Nanobody variants against DNA protection during starvation protein

The starting design was a 115-residue nanobody, modelled against a largely helical face of DNA protection during starvation protein. All structures and binding outcomes described here came from computation, and none was measured in an experiment.

Target sequence: MMKQKYYQSPAEIASFSPRPSLADSKAVLNQAVADLSVAHSILHQVHWYMRGRGFMIWHPKMDEYMEEIDGYLDEMSERLITLGGAPFSTLKEFSENSQLKEVLGDYNVTIEEQLARVVEVFRYLAALFQKGFDVSDEEGDSVTNDIFNVAKASIEKHIWMLQAELGQAPKL

Starting nanobody: QLQLVESGGGLVQAGGSMRLSCAASRNVNSDILGWHRQAPGKQRELVAKIFINFPDYADSVKGRFTISRDNTKNTVYLQMNSLKVEDTAVYYCAAEEFADDDPYWGQGTQVTVSS

Co-folded model of the target and the binder:
């Protein structure tokens, strides 16, 4: 039960504080907008340029990953708006603010190398989502916290499955 | 590979301020950058780290130290205010790629806080 403003003893600190500005939650949400936009583009490139054994499995899997990434992008940008923020919304903003590095497409990259690249993209996203979890927990933003937690869980499962295809133990 | 060079250490009176710098030999924008310190007879401990623009601090320095970065110079900074004798240590710059990677370390810079 929330309490209204009351007399408080100096020894009891359980007063309500004004809700934090949520500046860190909003910053991580917007970082995710840029990074998810670039991640989607990277997955498209992998989807288009992969060749070799495993193509019939992994080509359609990239569509599934892109759909999931689009879901996170939509959810996190709209959460940012709900909190009173303004998401990045141009290709220039996405490219300039994302920490993900892009390269030109190359048909000579093997499927194993393509999957390893997707692992590294997903490991970065999981780290970003953990940061989103941590800052939103600190700021008392339980809804943003849950959004990042759910996204992180799914991405980590994908890392395991990708690394298993590569004959590796999961390294999160 | 990656080289990290610390600078800015020295002698300072308690209550004073000092700024450490660490220059990286190449782009480290996606790395976790940090400062650790090792006092005589103690284990090396994390002081502060920064991922992208999101810092974290050890409780013992929170509110007194500020970590920051300048990506155009591949440099991470530690601003140390309200220094205490207990802050005396060798301070090491570190760069880490994702969890479970061994960090790259600088050679360290001595910070001595006199009473």
């Amino acid at each position: 039960m929330m309490k209204q403003k009351y007399y408080q003893s100096p020894a009891e600190i359980a007063s309500f504080s004004p809700r934090p500005s949520l500046a860190d939650s909003k910053a991580v949400l917007n970082q995710a907008v840029a990074d998810l936009s670039v991640a989607h583009s990277i997955l498209h490139q992998v989807h288009w340029y992969m060749r070799g054994r495993g193509f019939m499995i992994w080509h359609p899997k990239m569509d599934e990953y892109m759909e999931e990434i689009d879901g996170y992008l939509d959810e996190m940008s709209e959460r940012l708006i709900t909190l009173g923020g303004a998401p990045f919304s141009t290709l220039k903003e996405f490219s300039e603010n994302s920490q993900l590095k892009e390269v030109l497409g190359d048909y000579n990259v093997t499927i194993e190398e393509q999957l390893a690249r997707v692992v590294e993209v997903f490991r970065y996203l999981a780290a970003l989502f953990q940061k989103g979890f941590d800052v939103s927990d600190e700021e008392g933003d339980s809804v943003t916290n849950d959004i990042f937690n759910v996204a992180k869980a799914s991405i980590e499962k994908h890392i395991w499955m990708l690394q298993a295809e590569l004959g590796q133990a999961p390294k999160l | 590979q990656l080289q990290l060079v610390e600078s800015g250490g020295g002698l300072v009176q308690a209550g004073g301020s000092m700024r450490l710098s660490c220059a990286a030999s190449r782009n480290v924008n996606s790395d976790i950058l940090g400062w650790h310190r090792q006092a005589p007879g103690k284990q090396r401990e994390l002081v502060a780290k920064i991922f992208i623009n999101f810092p974290d601090y050890a409780d013992s320095v929170k509110g007194r130290f500020t970590i920051s970065r300048d990506n155009t110079k591949n440099t991470v900074y530690l601003q140390m205010n309200s220094l205490k004798v207990e802050d005396t240590a060798v301070y090491y710059c570190a760069a880490e790629e994702f969890a479970d990677d061994d960090p790259y370390w600088g050679q360290g810079t001595q910070v001595t806080v006199s009473s």

Residues are numbered sequentially along each chain, not by an antibody scheme. In the binder's CDR2 loop, Phe51 lay against target Tyr124 and Ala127, and Ile52 against Gln31, Gln99 and Tyr124. Binder Phe54 covered target Ala27, Val28 and Lys131, with a hydrogen bond from its backbone to that lysine, which also formed a salt bridge with binder Asp56. In CDR3, Phe98 rested on target Arg123 and Tyr124, and Asp101 paired with target Lys171.

1. Ile52Phe, in CDR2, was predicted to impair binding relative to the starting design. Isoleucine had fitted against target Gln31, Gln99 and Tyr124, whereas the phenylalanine variant could not be placed reliably. The ring may have been too large for that space, but there were no dependable new contacts to confirm this. Ile52 stayed.

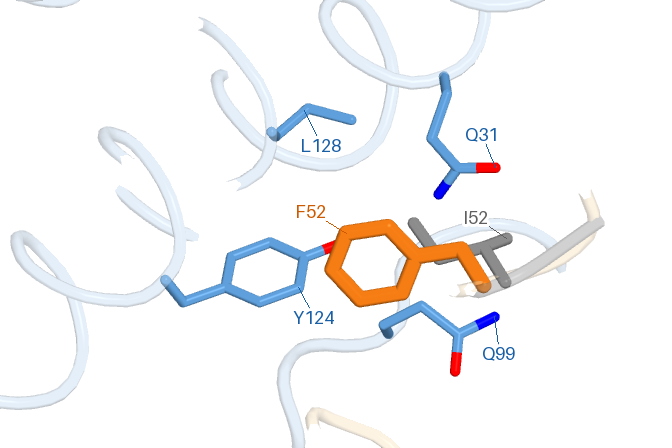
Ile52Phe beside target Gln31, Gln99, Tyr124 and Leu128, with the old side chain in gray, the new one in orange and target residues in blue. Dashes in these pictures mark polar contacts in a single prediction; only those that persist from model to model count as bonds in the text.

2. Phe98Tyr, in CDR3, left predicted binding about the same. Both rings lay against target Arg123 and Tyr124, and the added hydroxyl found no hydrogen-bond partner on the target, which may explain the similarity. Binder Phe51 picked up a contact with target Leu128 to no evident benefit, and the starting design remained in place.

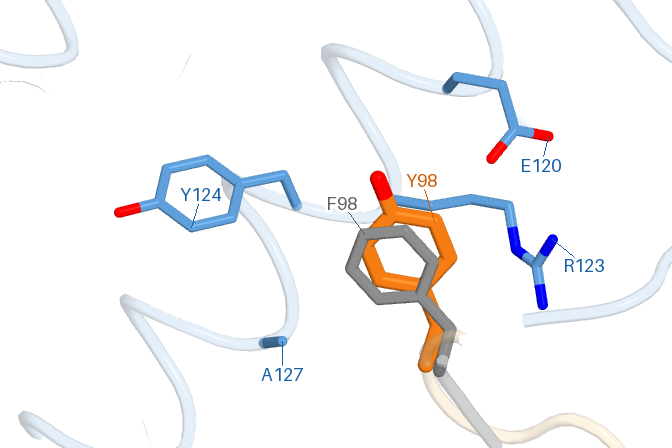
Phe98Tyr with target Glu120, Arg123, Tyr124 and Ala127.

3. Phe54Leu, in CDR2, impaired modelled binding and was dropped. Phenylalanine had spanned target Ala27, Val28 and Lys131, but with leucine the model settled on no trustworthy arrangement. Since leucine is also hydrophobic, the result suggested that this patch needed the reach or flat surface of the ring.

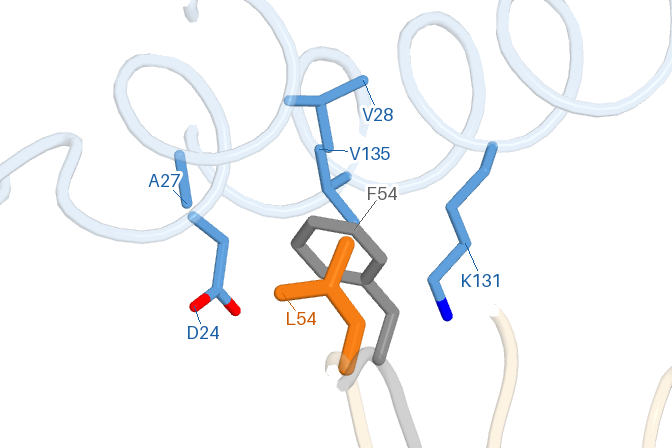
Phe54Leu with target Asp24, Ala27, Val28, Lys131 and Val135.

4. Ile52Val was predicted to improve binding, and this variant became the best design so far. Valine, one carbon smaller, kept the contacts with target Gln31, Gln99 and Tyr124, while neighbouring binder Phe51 reached target Leu128. That extra contact had also appeared with Phe98Tyr, so it was unlikely to be the whole explanation. A compact hydrophobic side chain may simply have let CDR2 sit more comfortably.

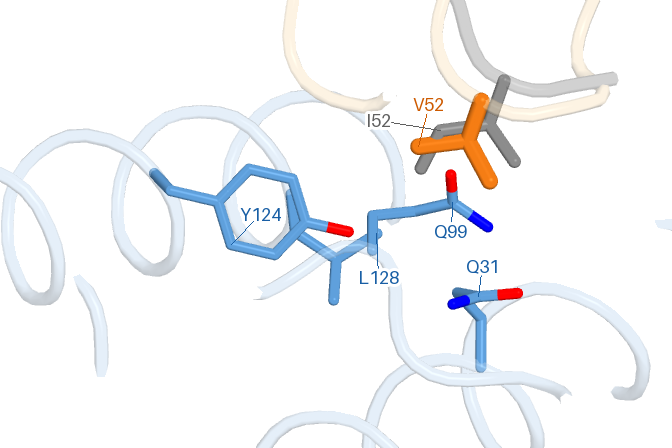
Ile52Val among target Gln31, Gln99, Tyr124 and Leu128.

5. Ala99Gly, in CDR3, made no appreciable difference to the predicted binding of the Val52 design. The alanine's backbone had formed a hydrogen bond to target Arg123, while glycine only grazed Arg123, Lys171 and Leu172. Extra backbone freedom may have offset the lost bond, though the contacts did not establish that. Ala99 was retained.

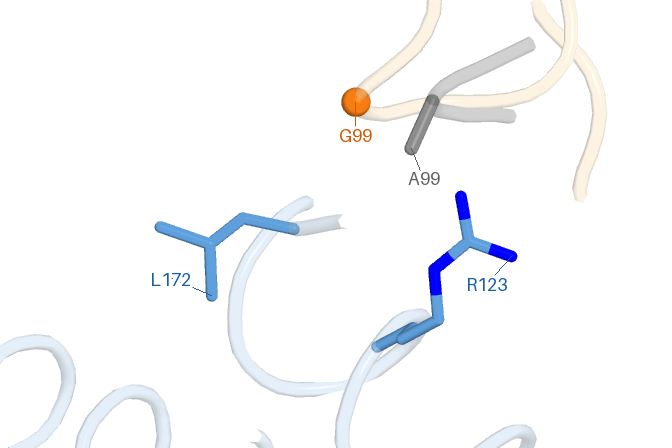
Ala99Gly near target Arg123 and Leu172.

6. Phe98Pro improved computed binding and was carried forward with Val52. Proline still lay against target Arg123 and Tyr124, although the backbone hydrogen bond that Phe98 made to Arg123 in the Val52 design was gone. Elsewhere, binder Phe51 gained contact with target Lys131, and binder Ala99 settled against Arg123. Proline restricts the backbone, so it plausibly held CDR3 in a shape suited to this helix while still offering a nonpolar surface.

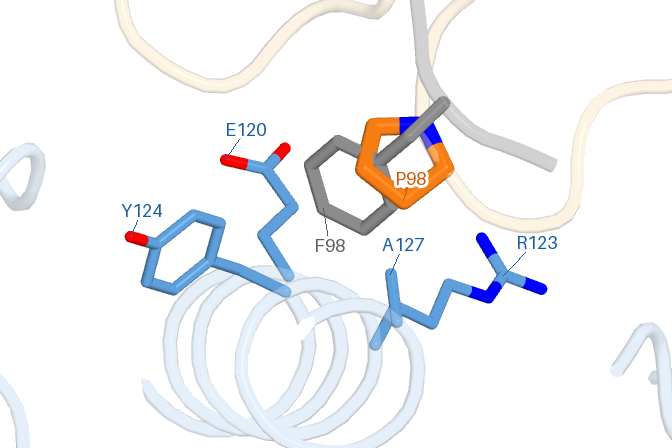
Phe98Pro alongside target Glu120, Arg123, Tyr124 and Ala127.

7. Ala99Gly, now made next to Pro98, was predicted to improve binding and joined the best design so far. Alanine had rested on target Arg123 and Leu172, whereas glycine only brushed those residues and Lys171, so direct contacts did not explain the gain. Glycine may have allowed a backbone turn useful beside the rigid proline. Only position 98 differed from the earlier test of this substitution, so its effect depended on that neighbour.

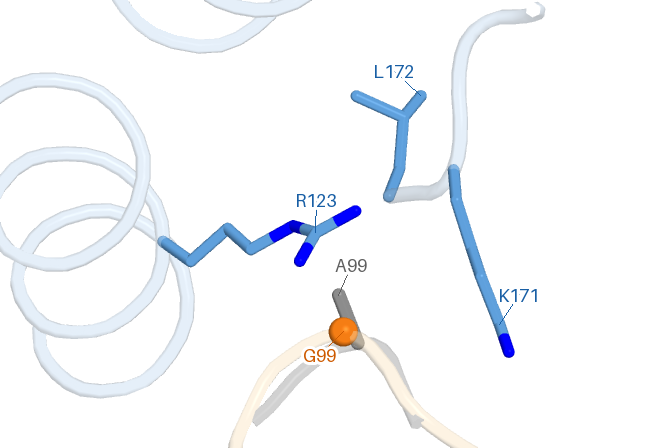
Ala99Gly with target Arg123, Lys171 and Leu172.

8. Pro98Ala impaired predicted binding compared with the design carrying Val52, Pro98 and Gly99. There, proline sat against target Arg123, Tyr124 and Ala127, all of which alanine scarcely reached. Removing the ring probably cost both contact surface and backbone restraint, and proline was kept.

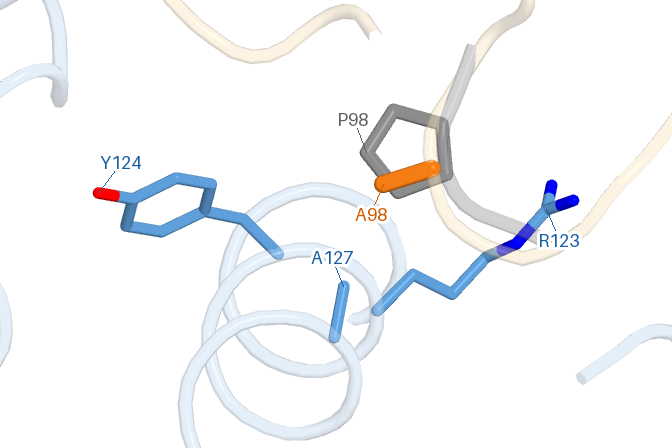
Pro98Ala facing target Arg123, Tyr124 and Ala127.

9. Pro98Trp was predicted to impair binding severely and was also rejected. Despite its size, tryptophan retained only target Ala127 from proline's contacts, losing Arg123 and Tyr124. Phenylalanine and tyrosine had both reached those residues, so the larger indole probably could not fit the same way, and proline's hold on the loop was lost as well.

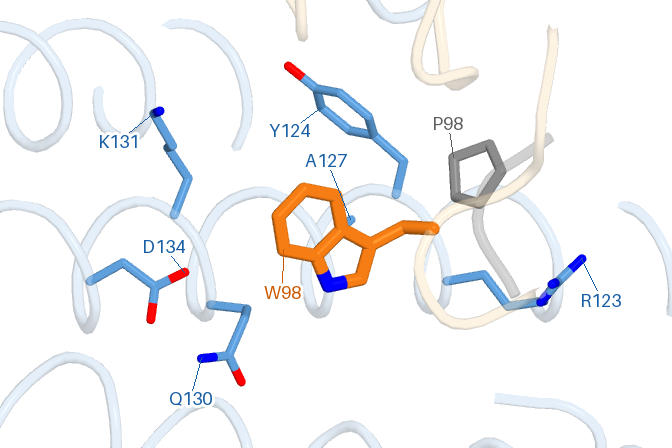
Pro98Trp with target Arg123, Tyr124, Ala127, Gln130, Lys131 and Asp134.

10. With Asp100Glu, in CDR3, modelled binding was essentially unchanged. In the best design so far, aspartate formed a salt bridge with target Lys171, and the longer glutamate bridged to both Lys171 and Arg123. An added charge pair can yield little once the costs of shedding water and ordering flexible side chains are paid, which may have been the case here. Asp100 stayed.

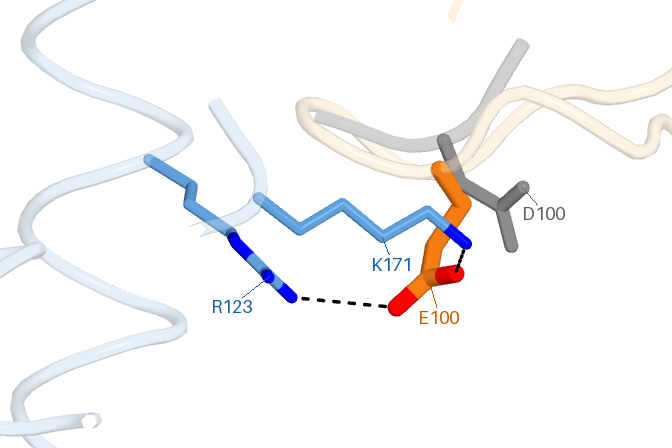
Asp100Glu with target Arg123 and Lys171.

11. Asn29Ser, in CDR1, had no clear effect on predicted binding and was not adopted. Asparagine had leaned on Gln99 in a target loop, and serine kept that contact while adding a hydrogen bond to the Gln99 backbone. The bond may only have replaced one with water, leaving these small polar residues about equivalent.

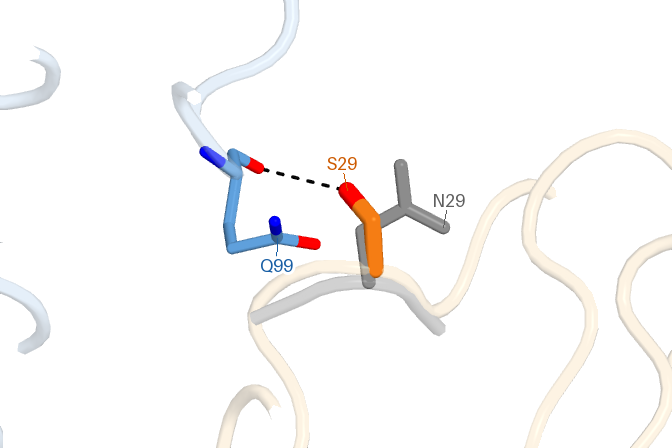
Asn29Ser next to target Gln99.

12. Ser30Ile, also in CDR1, was predicted to improve binding and became part of the best design so far. Serine had touched only target Tyr124, while isoleucine extended across Gln99, Glu120 and Tyr124. Binder Asn29 also gained a hydrogen bond to the backbone of target Gln99. The branched hydrophobic side chain probably filled spare room between the tyrosine ring and the carbon portions of the nearby polar residues.

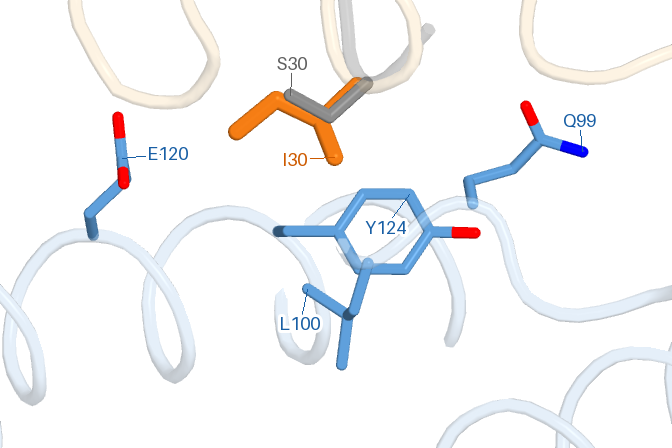
Ser30Ile with target Gln99, Leu100, Glu120 and Tyr124.

13. Phe54Val greatly impaired computed binding relative to the Ile30 design, so phenylalanine remained. The ring had covered target Ala27, Val28, Gln31 and Lys131, but valine reached only Lys131. It appeared too short to bridge the two target helices. Together with the leucine variant, this pointed to a need for a broad aromatic side chain.

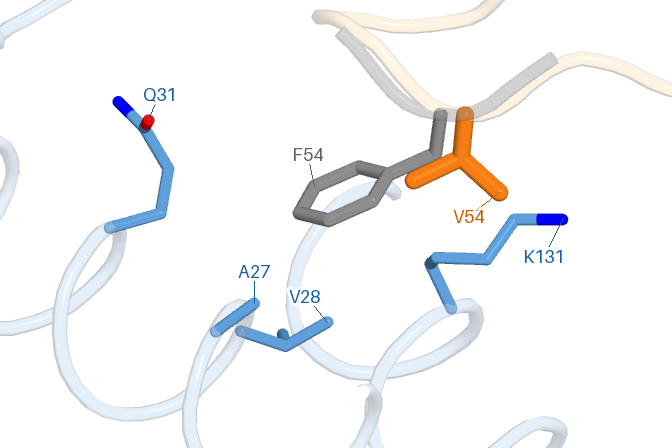
Phe54Val with target Ala27, Val28, Gln31 and Lys131.

14. Asn29Tyr was predicted to impair binding and was set aside. Asparagine had been hydrogen-bonded to the backbone of target Gln99. Tyrosine instead bonded to Gln99 through its own backbone and lay against target Gln99 and Lys101. The wider contact did not compensate, perhaps because a bulky ring suited this loop less well than asparagine or serine.

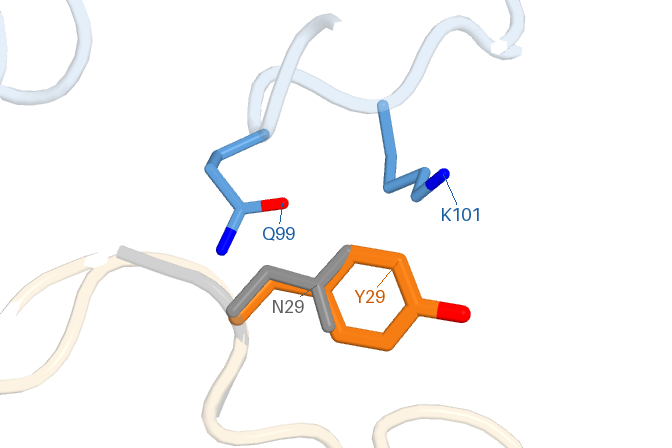
Asn29Tyr beside target Gln99 and Lys101.

15. Val52Gln impaired predicted binding by a wide margin, and valine was kept. Glutamine preserved the contacts with target Gln31, Gln99 and Tyr124 and added a hydrogen bond to Tyr124. Binder Asn29 exchanged its bond to the target Gln99 backbone for another bond to that residue, and binder Phe54 reached target Asp24. These contacts alone did not account for so large a loss. Burying a longer, polar side chain in a tight space may have cost more than the new bond returned.

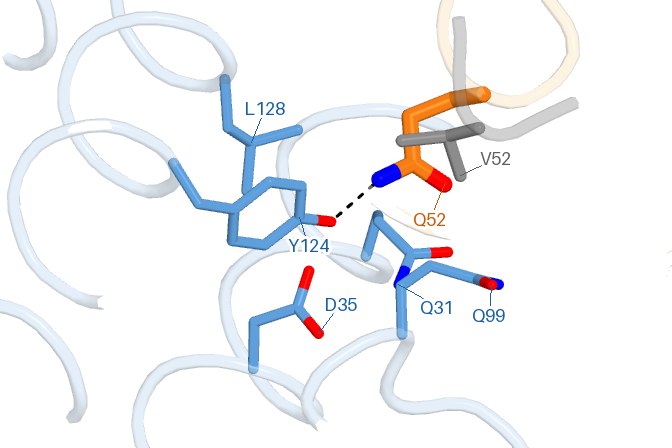
Val52Gln among target Gln31, Asp35, Gln99, Tyr124 and Leu128.

The best design overall was variant 12, which combined Ser30Ile, Ile52Val, Phe98Pro and Ala99Gly. It was predicted to bind far better than the starting design, and its interface was modelled with confidence.

Final nanobody: QLQLVESGGGLVQAGGSMRLSCAASRNVNIDILGWHRQAPGKQRELVAKIFVNFPDYADSVKGRFTISRDNTKNTVYLQMNSLKVEDTAVYYCAAEEPGDDDPYWGQGTQVTVSS

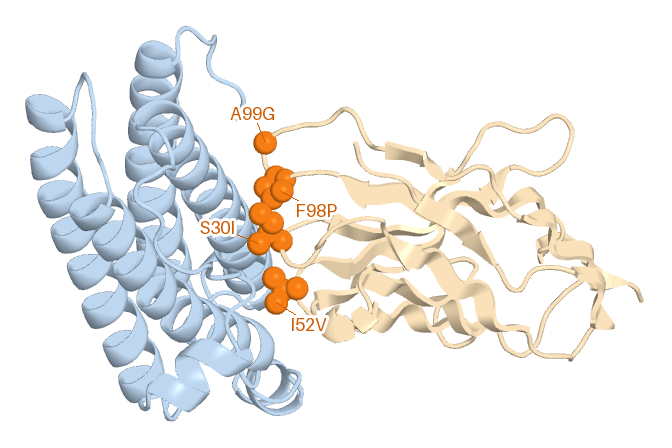
The whole final complex, with the target in pale blue, the binder in pale orange and the side chains that differ from the start as orange spheres.

On this target, the predictions favored closely fitted nonpolar side chains around Tyr124 and an aromatic bridge between the helices. In the binder, that meant isoleucine at 30, a compact valine at 52, and phenylalanine at 54 to span target Ala27, Val28, Gln31 and Lys131. In CDR3, they favored proline at 98 against target Arg123 and Tyr124, with glycine at 99 helping only once the proline was present. Binder Phe51, never varied, covered target Tyr124, Ala127, Leu128 and Lys131.

Around that core, the predictions accepted a small polar residue at binder position 29 and either acidic residue at 100, opposite target Lys171. Binder Asp56 paired with target Lys131, Asn27 touched target Lys101, and framework Asn71 hydrogen-bonded to target Gln99, though none of these was tested by substitution. The choices to avoid were a bulky or long polar side chain at 52, smaller aliphatic residues at 54, alanine or tryptophan in place of Pro98, and tyrosine at 29. An extra hydrogen bond or salt bridge was not enough by itself to improve predicted binding, which appeared to depend more on side-chain fit and loop shape.